# Editing a nanobody against a bacterial monooxygenase

The surface this nanobody covers on its target, an antibiotic biosynthesis monooxygenase from Pseudomonadota, consists of an exposed β-strand edge and the helices beside it. Every effect on binding described here, like every structure, is computed rather than measured.

Target sequence: MRIAQLVIDPAQLAAYHAAVKEEMADSVRLEPGVLSIYSVAEKDHPNRLHFFEIYADDAAYRSHIASAHFQKYVKATQSMIMSRVLIETEPVQLSTQTGR

Starting nanobody: QVQLVESGGGPVEAGGSLRLSCAASGRTFRISGMAWFRQAPGKEREFLSVLRRDSSRASIADSVKGRFTMSRDPAKITVYLQMNGLKPEDTAVYYCAATRTLFEGLPGEDIFYDDWGQGTQVTVSS

Modelled complex:
Amino acid sequence: MRIAQLVIDPAQLAAYHAAVKEEMADSVRLEPGVLSIYSVAEKDHPNRLHFFEIYADDAAYRSHIASAHFQKYVKATQSMIMSRVLIETEPVQLSTQTGR
Amino acid sequence: QVQLVESGGGPVEAGGSLRLSCAASGRTFRISGMAWFRQAPGKEREFLSVLRRDSSRASIADSVKGRFTMSRDPAKITVYLQMNGLKPEDTAVYYCAATRTLFEGLPGEDIFYDDWGQGTQVTVSS
């Protein structure tokens, strides 16, 4: 599991949202190894985004970052991202409601 | 923009040592970490080591652990790669890279490095 924490240039936030939504949709549609990917923005700082990403294994993660849609997203958004923190994590407990 | 210039490469005998340097200039305040990569002919680029701005301890790839050591100067704008016990398979172009990404874990993925040097050739003769 991985956590990403981004600060986006406020002037480019709408363009960033369009790019990341496309990339996240493509990831779920094209990559069975991307089990879940969520992004949220802080209410008081809407340019501060948090991502929670669940991959089947390390090979699935490596396939994801090598994918054409991820690399397109990186190229498109490189100048919009003011800072990025990438955190490799071990799950303690992952729970979801039955029937979601 | 950050400009990176590597130096210190060249020919060396097997078992020998080299010290590579990388000087950073430009908007260096944006750098969260600096790293060394290498690329042998016909091979993919390989992560070697990274030193975070906020850390005194470098992360070293297993393939070179015990032989390669990364350090920086007190000004934190120049990093070094000390390479000992060099082998013919260490022959490659060595690259310095800088990132604004802060990694809490394994930072080996080259796509997250924003600025790259032109590289310096290391050739290890048998």

Residues are numbered sequentially along each chain, not by an antibody scheme. The target's strand runs from M82 to E88, just after loop residue I81, and its helices present Y61, R62, I65, F70, Q71, V74 and Q78. The 126-residue binder meets this surface with its CDR3 loop. Each round starts from the best design so far and is compared with it.

## Round 1: F103Y

F103Y adds a hydroxyl to a CDR3 ring that rests on the target's L86. The edit is predicted to be a wash and is not kept. Tyrosine still meets L86, although the binder's E104 loses its backbone hydrogen bond with target E88. Either aromatic ring seems to serve.

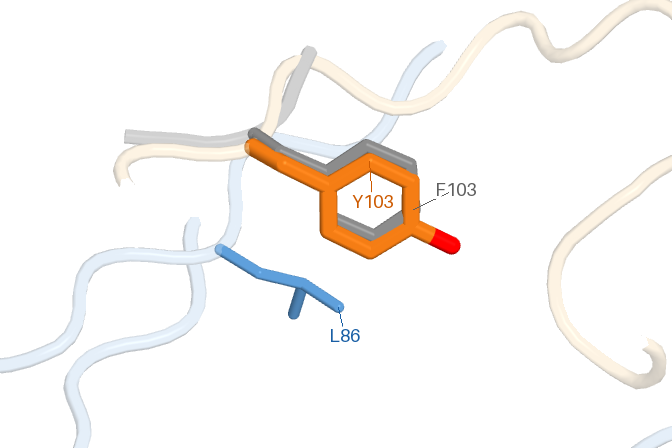
F103Y beside target L86, with the old side chain in gray, the new one in orange and the target in blue. Throughout, dashed lines are the polar contacts of just the one model drawn; the discussion ignores those that don't recur across predictions.

## Round 2: L106A

L106A shortens a CDR3 leucine that only grazes the target's E88. Bearing this edit, the binder is predicted to bind more strongly, and it becomes the best design so far. The backbone of A106 now hydrogen-bonds to E88. Removing bulk may let the main chain approach this polar residue.

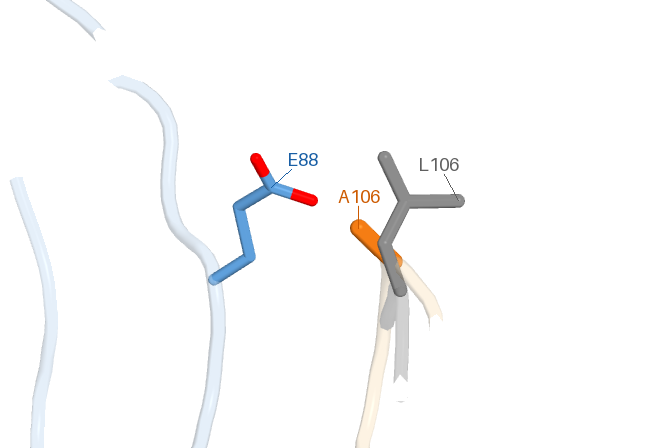
L106A beside target E88.

## Round 3: L102E

L102E puts a charge on a CDR3 residue that lies against target V85 and pairs, backbone to backbone, with R84 and L86. With this edit, the modelled hold loosens. Glutamate keeps those contacts, but the binder's A106 loses its bond to E88. In this sequence, an acid so near the binder's own E104 may unsettle the loop.

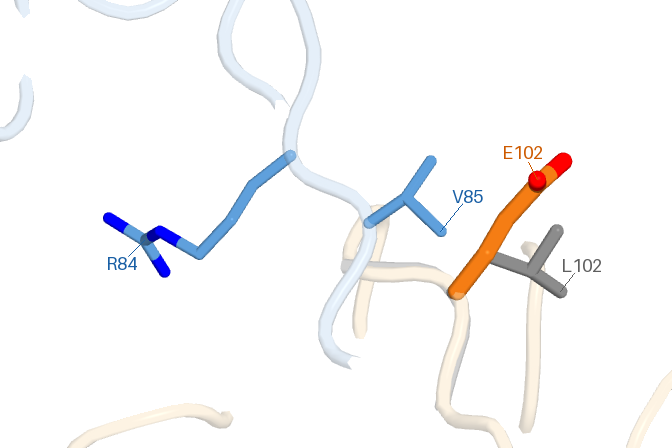
L102E with target R84 and V85.

## Round 4: E104K

E104K reverses the charge of a CDR3 residue that touches target I87 and shares backbone hydrogen bonds with L86 and E88. The expected effect is weaker binding. Lysine retains these contacts and reaches V85, while the binder's D110 gains a backbone hydrogen bond to Y61 and a salt bridge with R62. However, binder residues R100, E109 and I111 let go of target I81, I65 and V74, respectively, suggesting a loop shift that costs more than it gains.

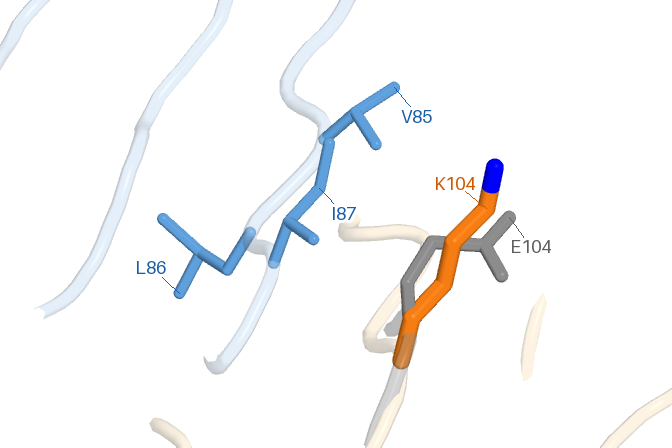
E104K with target V85, L86 and I87.

## Round 5: F112L

F112L removes a CDR3 ring nestled against the target's I65, F70 and L86. The variant is predicted to bind far less strongly. It cannot be placed reliably on the target, so its contacts are unknown. Leucine may lack the broad surface needed to span helix and strand.

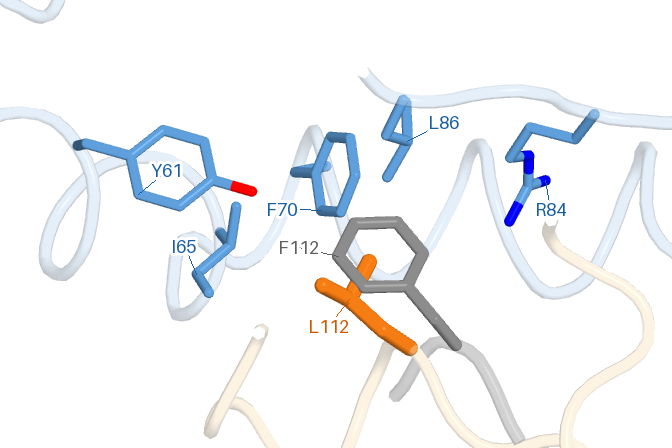
F112L with target I65, F70 and L86.

## Round 6: L102K

L102K puts a positive charge where leucine meets target V85 and bonds to the backbone of R84 and L86. The prediction is that it weakens binding. Lysine keeps the same contacts, which therefore do not explain the loss.

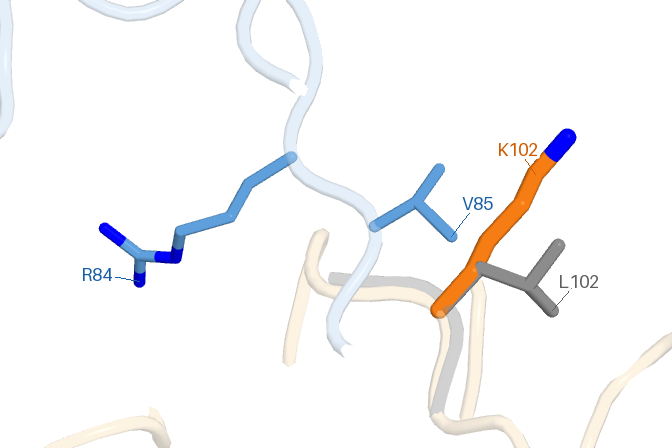
L102K with target R84 and V85.

## Round 7: L102Q

L102Q gives the same position over target V85 a neutral, polar side chain. It is predicted to be a setback. Backbone pairing and the V85 contact persist, and the binder's E109 even gains a salt bridge with target R62. With its present neighbours, leucine may simply suit the nonpolar valine better, and it stays.

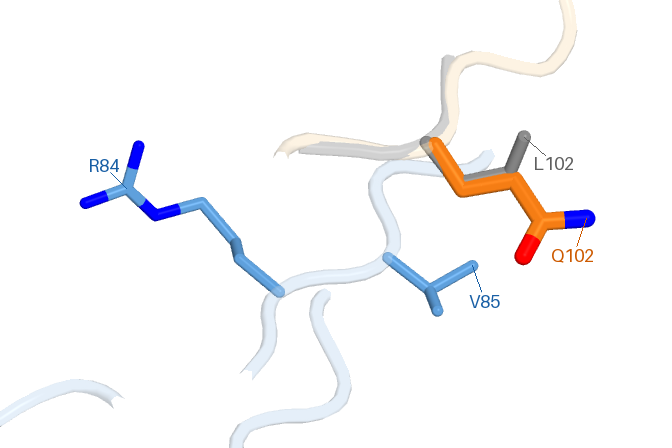
L102Q with target R84 and V85.

## Round 8: S55G+R100K+G108D

These edits alter R100 in CDR3, which hydrogen-bonds to the backbone of target Q78 and I81, along with S55 in CDR2 and G108 in CDR3, which make no lasting contact. Bearing all three, the binder is expected to bind less strongly. K100 bonds only to I81, and G55 and D108 remain unengaged. The binder's E104 and A106 lose their bonds to E88, and F112 leaves F70. No single edit can be blamed.

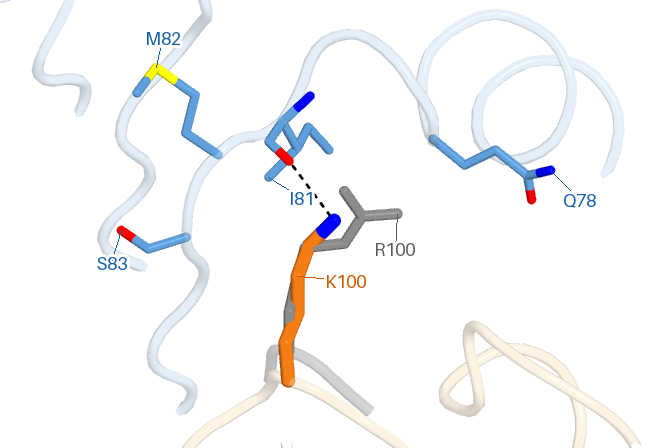
R100K with target Q78, I81 and M82.

## Round 9: R100K+L102E+G108D

This set changes R100, bonded to target Q78 and I81, L102, lying against V85, and the unengaged G108. With these edits present, the computed hold loosens. The binder's D108 and E109 form salt bridges with target R62, and E102 keeps leucine's contacts, but K100 only brushes its partners, and E104 and A106 again lose their bonds to E88. The new charge pairs apparently cannot offset these losses.

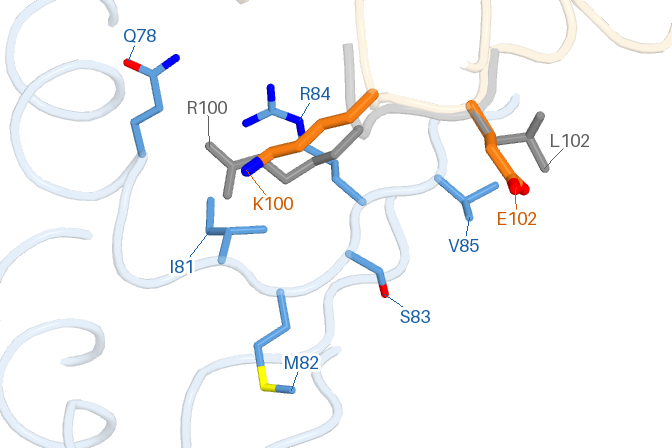
R100K and L102E with target Q78, I81, R84 and V85.

## Round 10: G33A+L102E+E104K

Here G33, a CDR1 residue with no stable target contact, changes together with L102 and E104, which pair with the target's strand and touch V85 and I87, respectively. The predicted effect is stronger binding, and all three edits join L106A in the best design so far.

A33 stays off the target, E102 keeps the old contacts, and K104 adds one with V85. Both CDR3 edits were setbacks alone, so their effects depend on context. Residues two apart on a strand face the same way, and E102 and K104 may stabilize each other. Yet the reversed charge pair in round 6 did not help, and a contribution from A33 cannot be excluded.

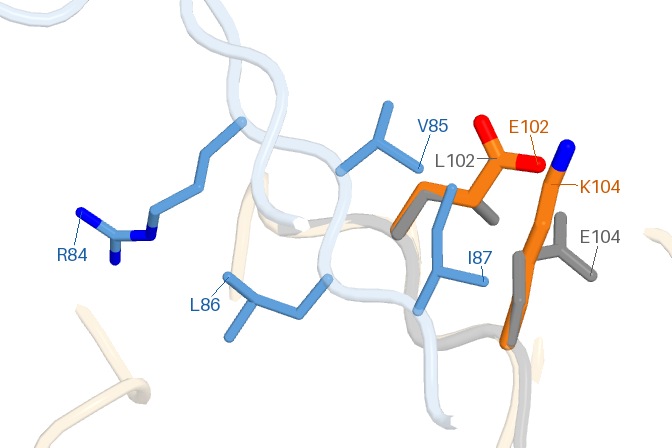
L102E and E104K with target R84, V85, L86 and I87.

## Round 11: R100K

R100K, now alone, replaces the arginine that bonds to the backbone of target Q78 and I81. The variant is predicted to bind more strongly and is carried forward. Lysine preserves those bonds and also settles against I81, while the binder's D114 gains a backbone hydrogen bond to Q78. The slimmer side chain may fit more closely in this version of the loop, a fit not seen with the accompanying edits of rounds 8 and 9.

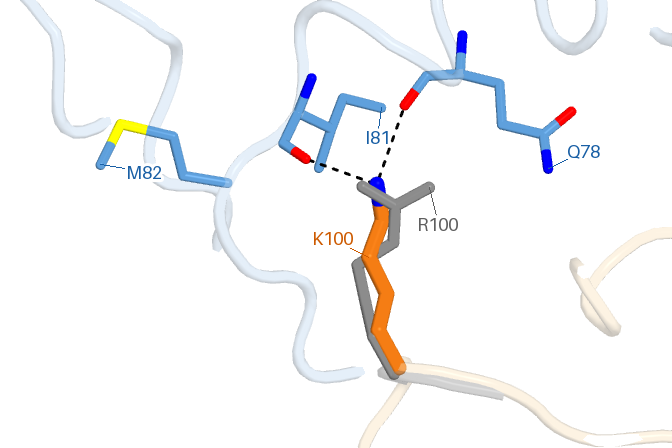
R100K with target Q78, I81 and M82.

## Round 12: F103L

F103L exchanges the ring on target L86 for a branched side chain. The expectation is that it weakens binding greatly. Leucine still touches L86, but the binder's K100 no longer rests against I81, and D114 loses a hydrogen bond to Q78. Since tyrosine was tolerated, an aromatic ring here may brace the loop.

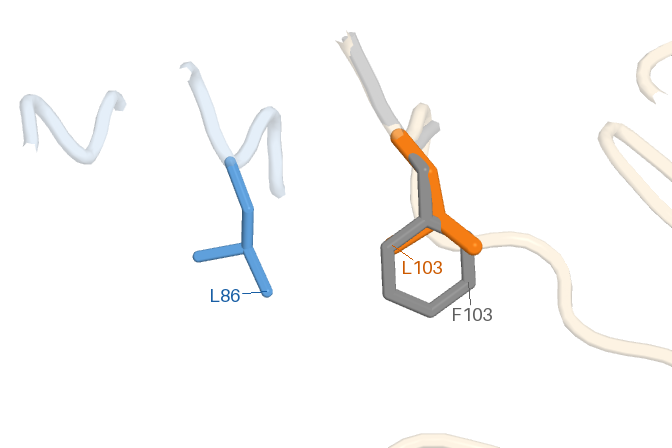
F103L beside target L86.

## Round 13: E102L

E102L restores the original leucine where glutamate meets target V85 and pairs with R84 and L86. It is predicted to be a large setback. The local contacts survive, the binder's R30 gains hydrogen bonds to the backbone of I81 and M82, and D110 forms a salt bridge with target R2. Meanwhile, binder residues A106, E109 and I111 lose their respective contacts with E88, I65 and F70. Glutamate evidently matters once A33, K100 and K104 are present, perhaps by holding the loop in shape.

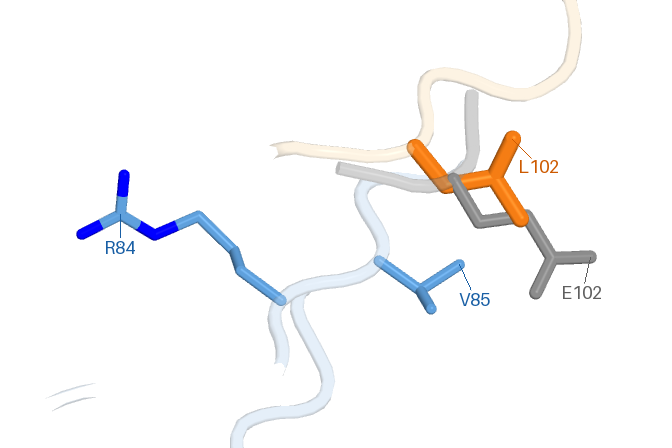
E102L with target R84 and V85.

## Round 14: R30E+T101S+E109K

These edits reverse the charges of R30 in CDR1, which skims target M82, and E109, which leans on I65. They also trim T101, which hydrogen-bonds to R84 and lies against R84 and L86. Bearing them, the binder is predicted to bind far less strongly. No dependable bound structure emerges. Either charge reversal or the lost methyl group could be responsible.

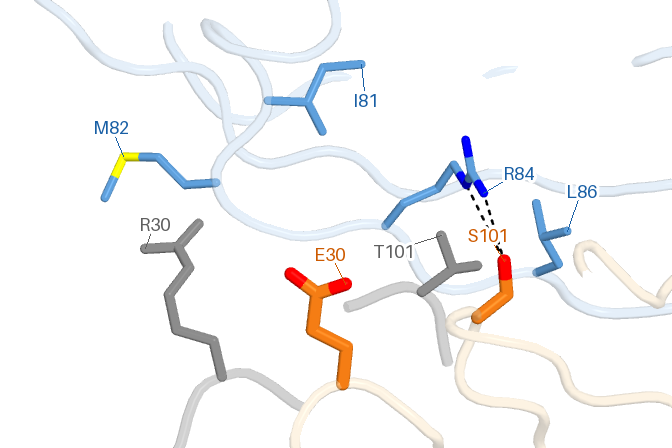
R30E and T101S with target I81, M82, R84 and L86.

## Round 15: F112H

F112H substitutes a smaller, polar ring for the one against target I65, F70 and L86. With histidine present, the modelled hold loosens sharply. H112 touches V74 instead, the binder's T101 and F103 come away from L86, and E109 leaves I65. This hydrophobic patch seems to need more than a flat ring.

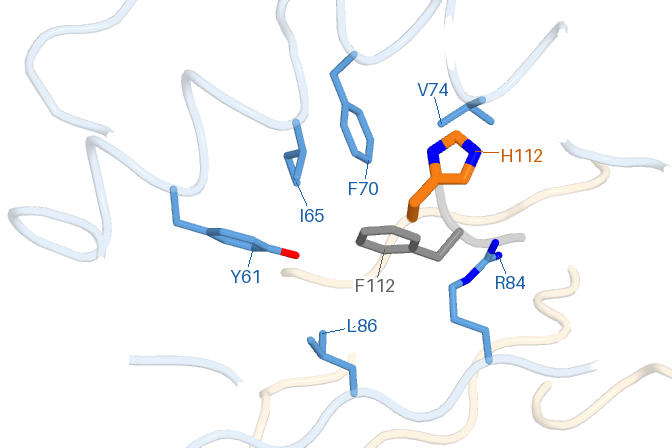
F112H with target I65, F70, V74 and L86.

## Round 16: F112I

F112I offers the same target residues, I65, F70 and L86, a branched hydrocarbon. The computed effect is much weaker binding. As with leucine, the binder finds no trustworthy placement, which suggests that hydrophobicity cannot substitute for phenylalanine's size and shape.

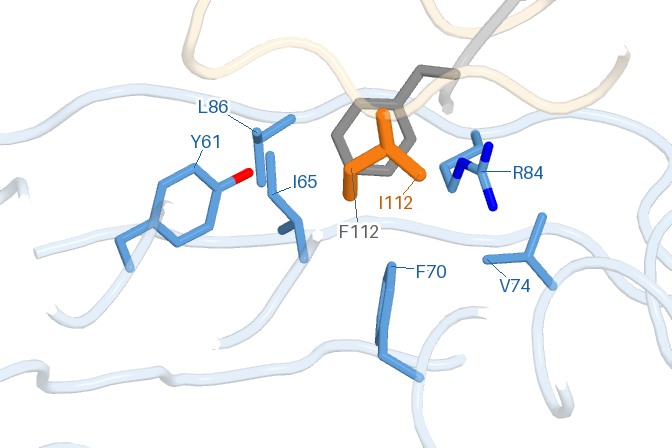
F112I with target I65, F70, V74 and L86.

## Round 17: R30T+K100I+F112M

This set replaces R30, lightly touching target M82, K100, bonded to Q78 and I81, and F112, seated against I65, F70 and L86. The variant is expected to bind far less strongly. T30 has no lasting contact, I100 merely grazes I81, M82 and R84, and M112 retains only L86. The binder's D114 also loses a bond to Q78. Isoleucine's side chain cannot donate hydrogen bonds and methionine lacks a ring, so both may contribute, but their effects are not separated.

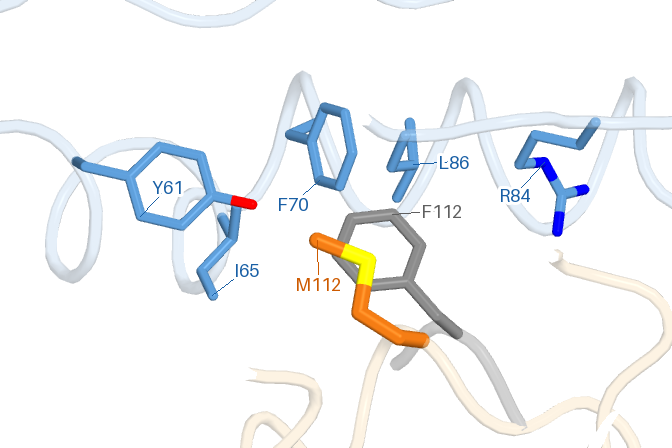
F112M with target I65, F70 and L86.

## Round 18: G105H

G105H adds a side chain to a CDR3 glycine that scarcely reaches target E88. The prediction is that it weakens binding greatly. Histidine lies against E88, but the backbone hydrogen bonds from the binder's K104 and A106 to that residue disappear. Glycine's small size or flexibility probably allows them to form.

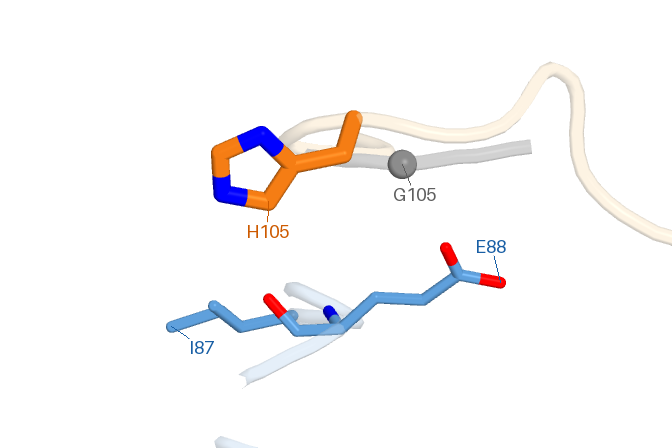
G105H with target I87 and E88.

## The resulting design

The best design overall comes from round 11 and carries G33A+R100K+L102E+E104K+L106A. It is predicted to bind far more strongly than the starting nanobody, with moderate confidence in the modelled interface.

Final sequence: QVQLVESGGGPVEAGGSLRLSCAASGRTFRISAMAWFRQAPGKEREFLSVLRRDSSRASIADSVKGRFTMSRDPAKITVYLQMNGLKPEDTAVYYCAATKTEFKGAPGEDIFYDDWGQGTQVTVSS

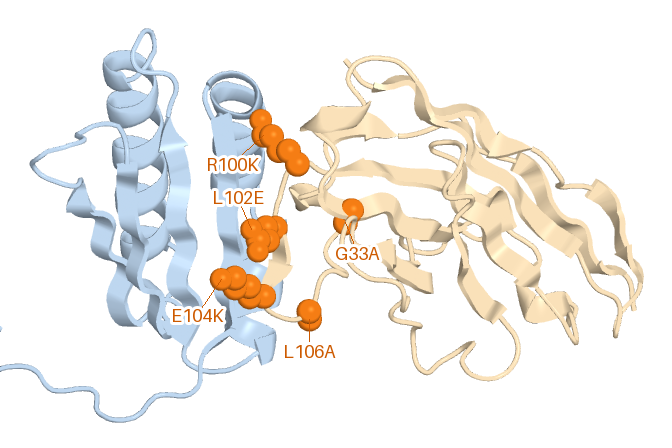
The final complex, with the target in pale blue, the binder in pale orange and side chains that differ from the start as orange spheres.

## What this target wants from a binder

The predictions favor a CDR3 that runs along the target's exposed strand, with the backbone of binder positions 102, 104 and 106 bonding to R84, L86 and E88. Small residues, G105 and A106, suit the end of this stretch. Glutamate at 102 and lysine at 104 are favored together, in the company of A33, although neither helps when introduced alone.

Beside the strand, the predictions favor phenylalanine at binder position 112, against target I65, F70 and L86, and an aromatic ring at 103, also on L86. Lysine at 100 suits the backbone of Q78 and I81 in the final loop, with the binder's D114 also bonding to Q78. The binder's T101, E109 and I111 complete the interface, though none is edited in isolation.

The edits to avoid, by these predictions, are smaller or more polar replacements for F112, loss of the ring at 103, bulk at 105, and a return to leucine at 102 in the final loop. New salt bridges to target R62 are no sign of progress, since every variant that gains one is predicted to bind more weakly.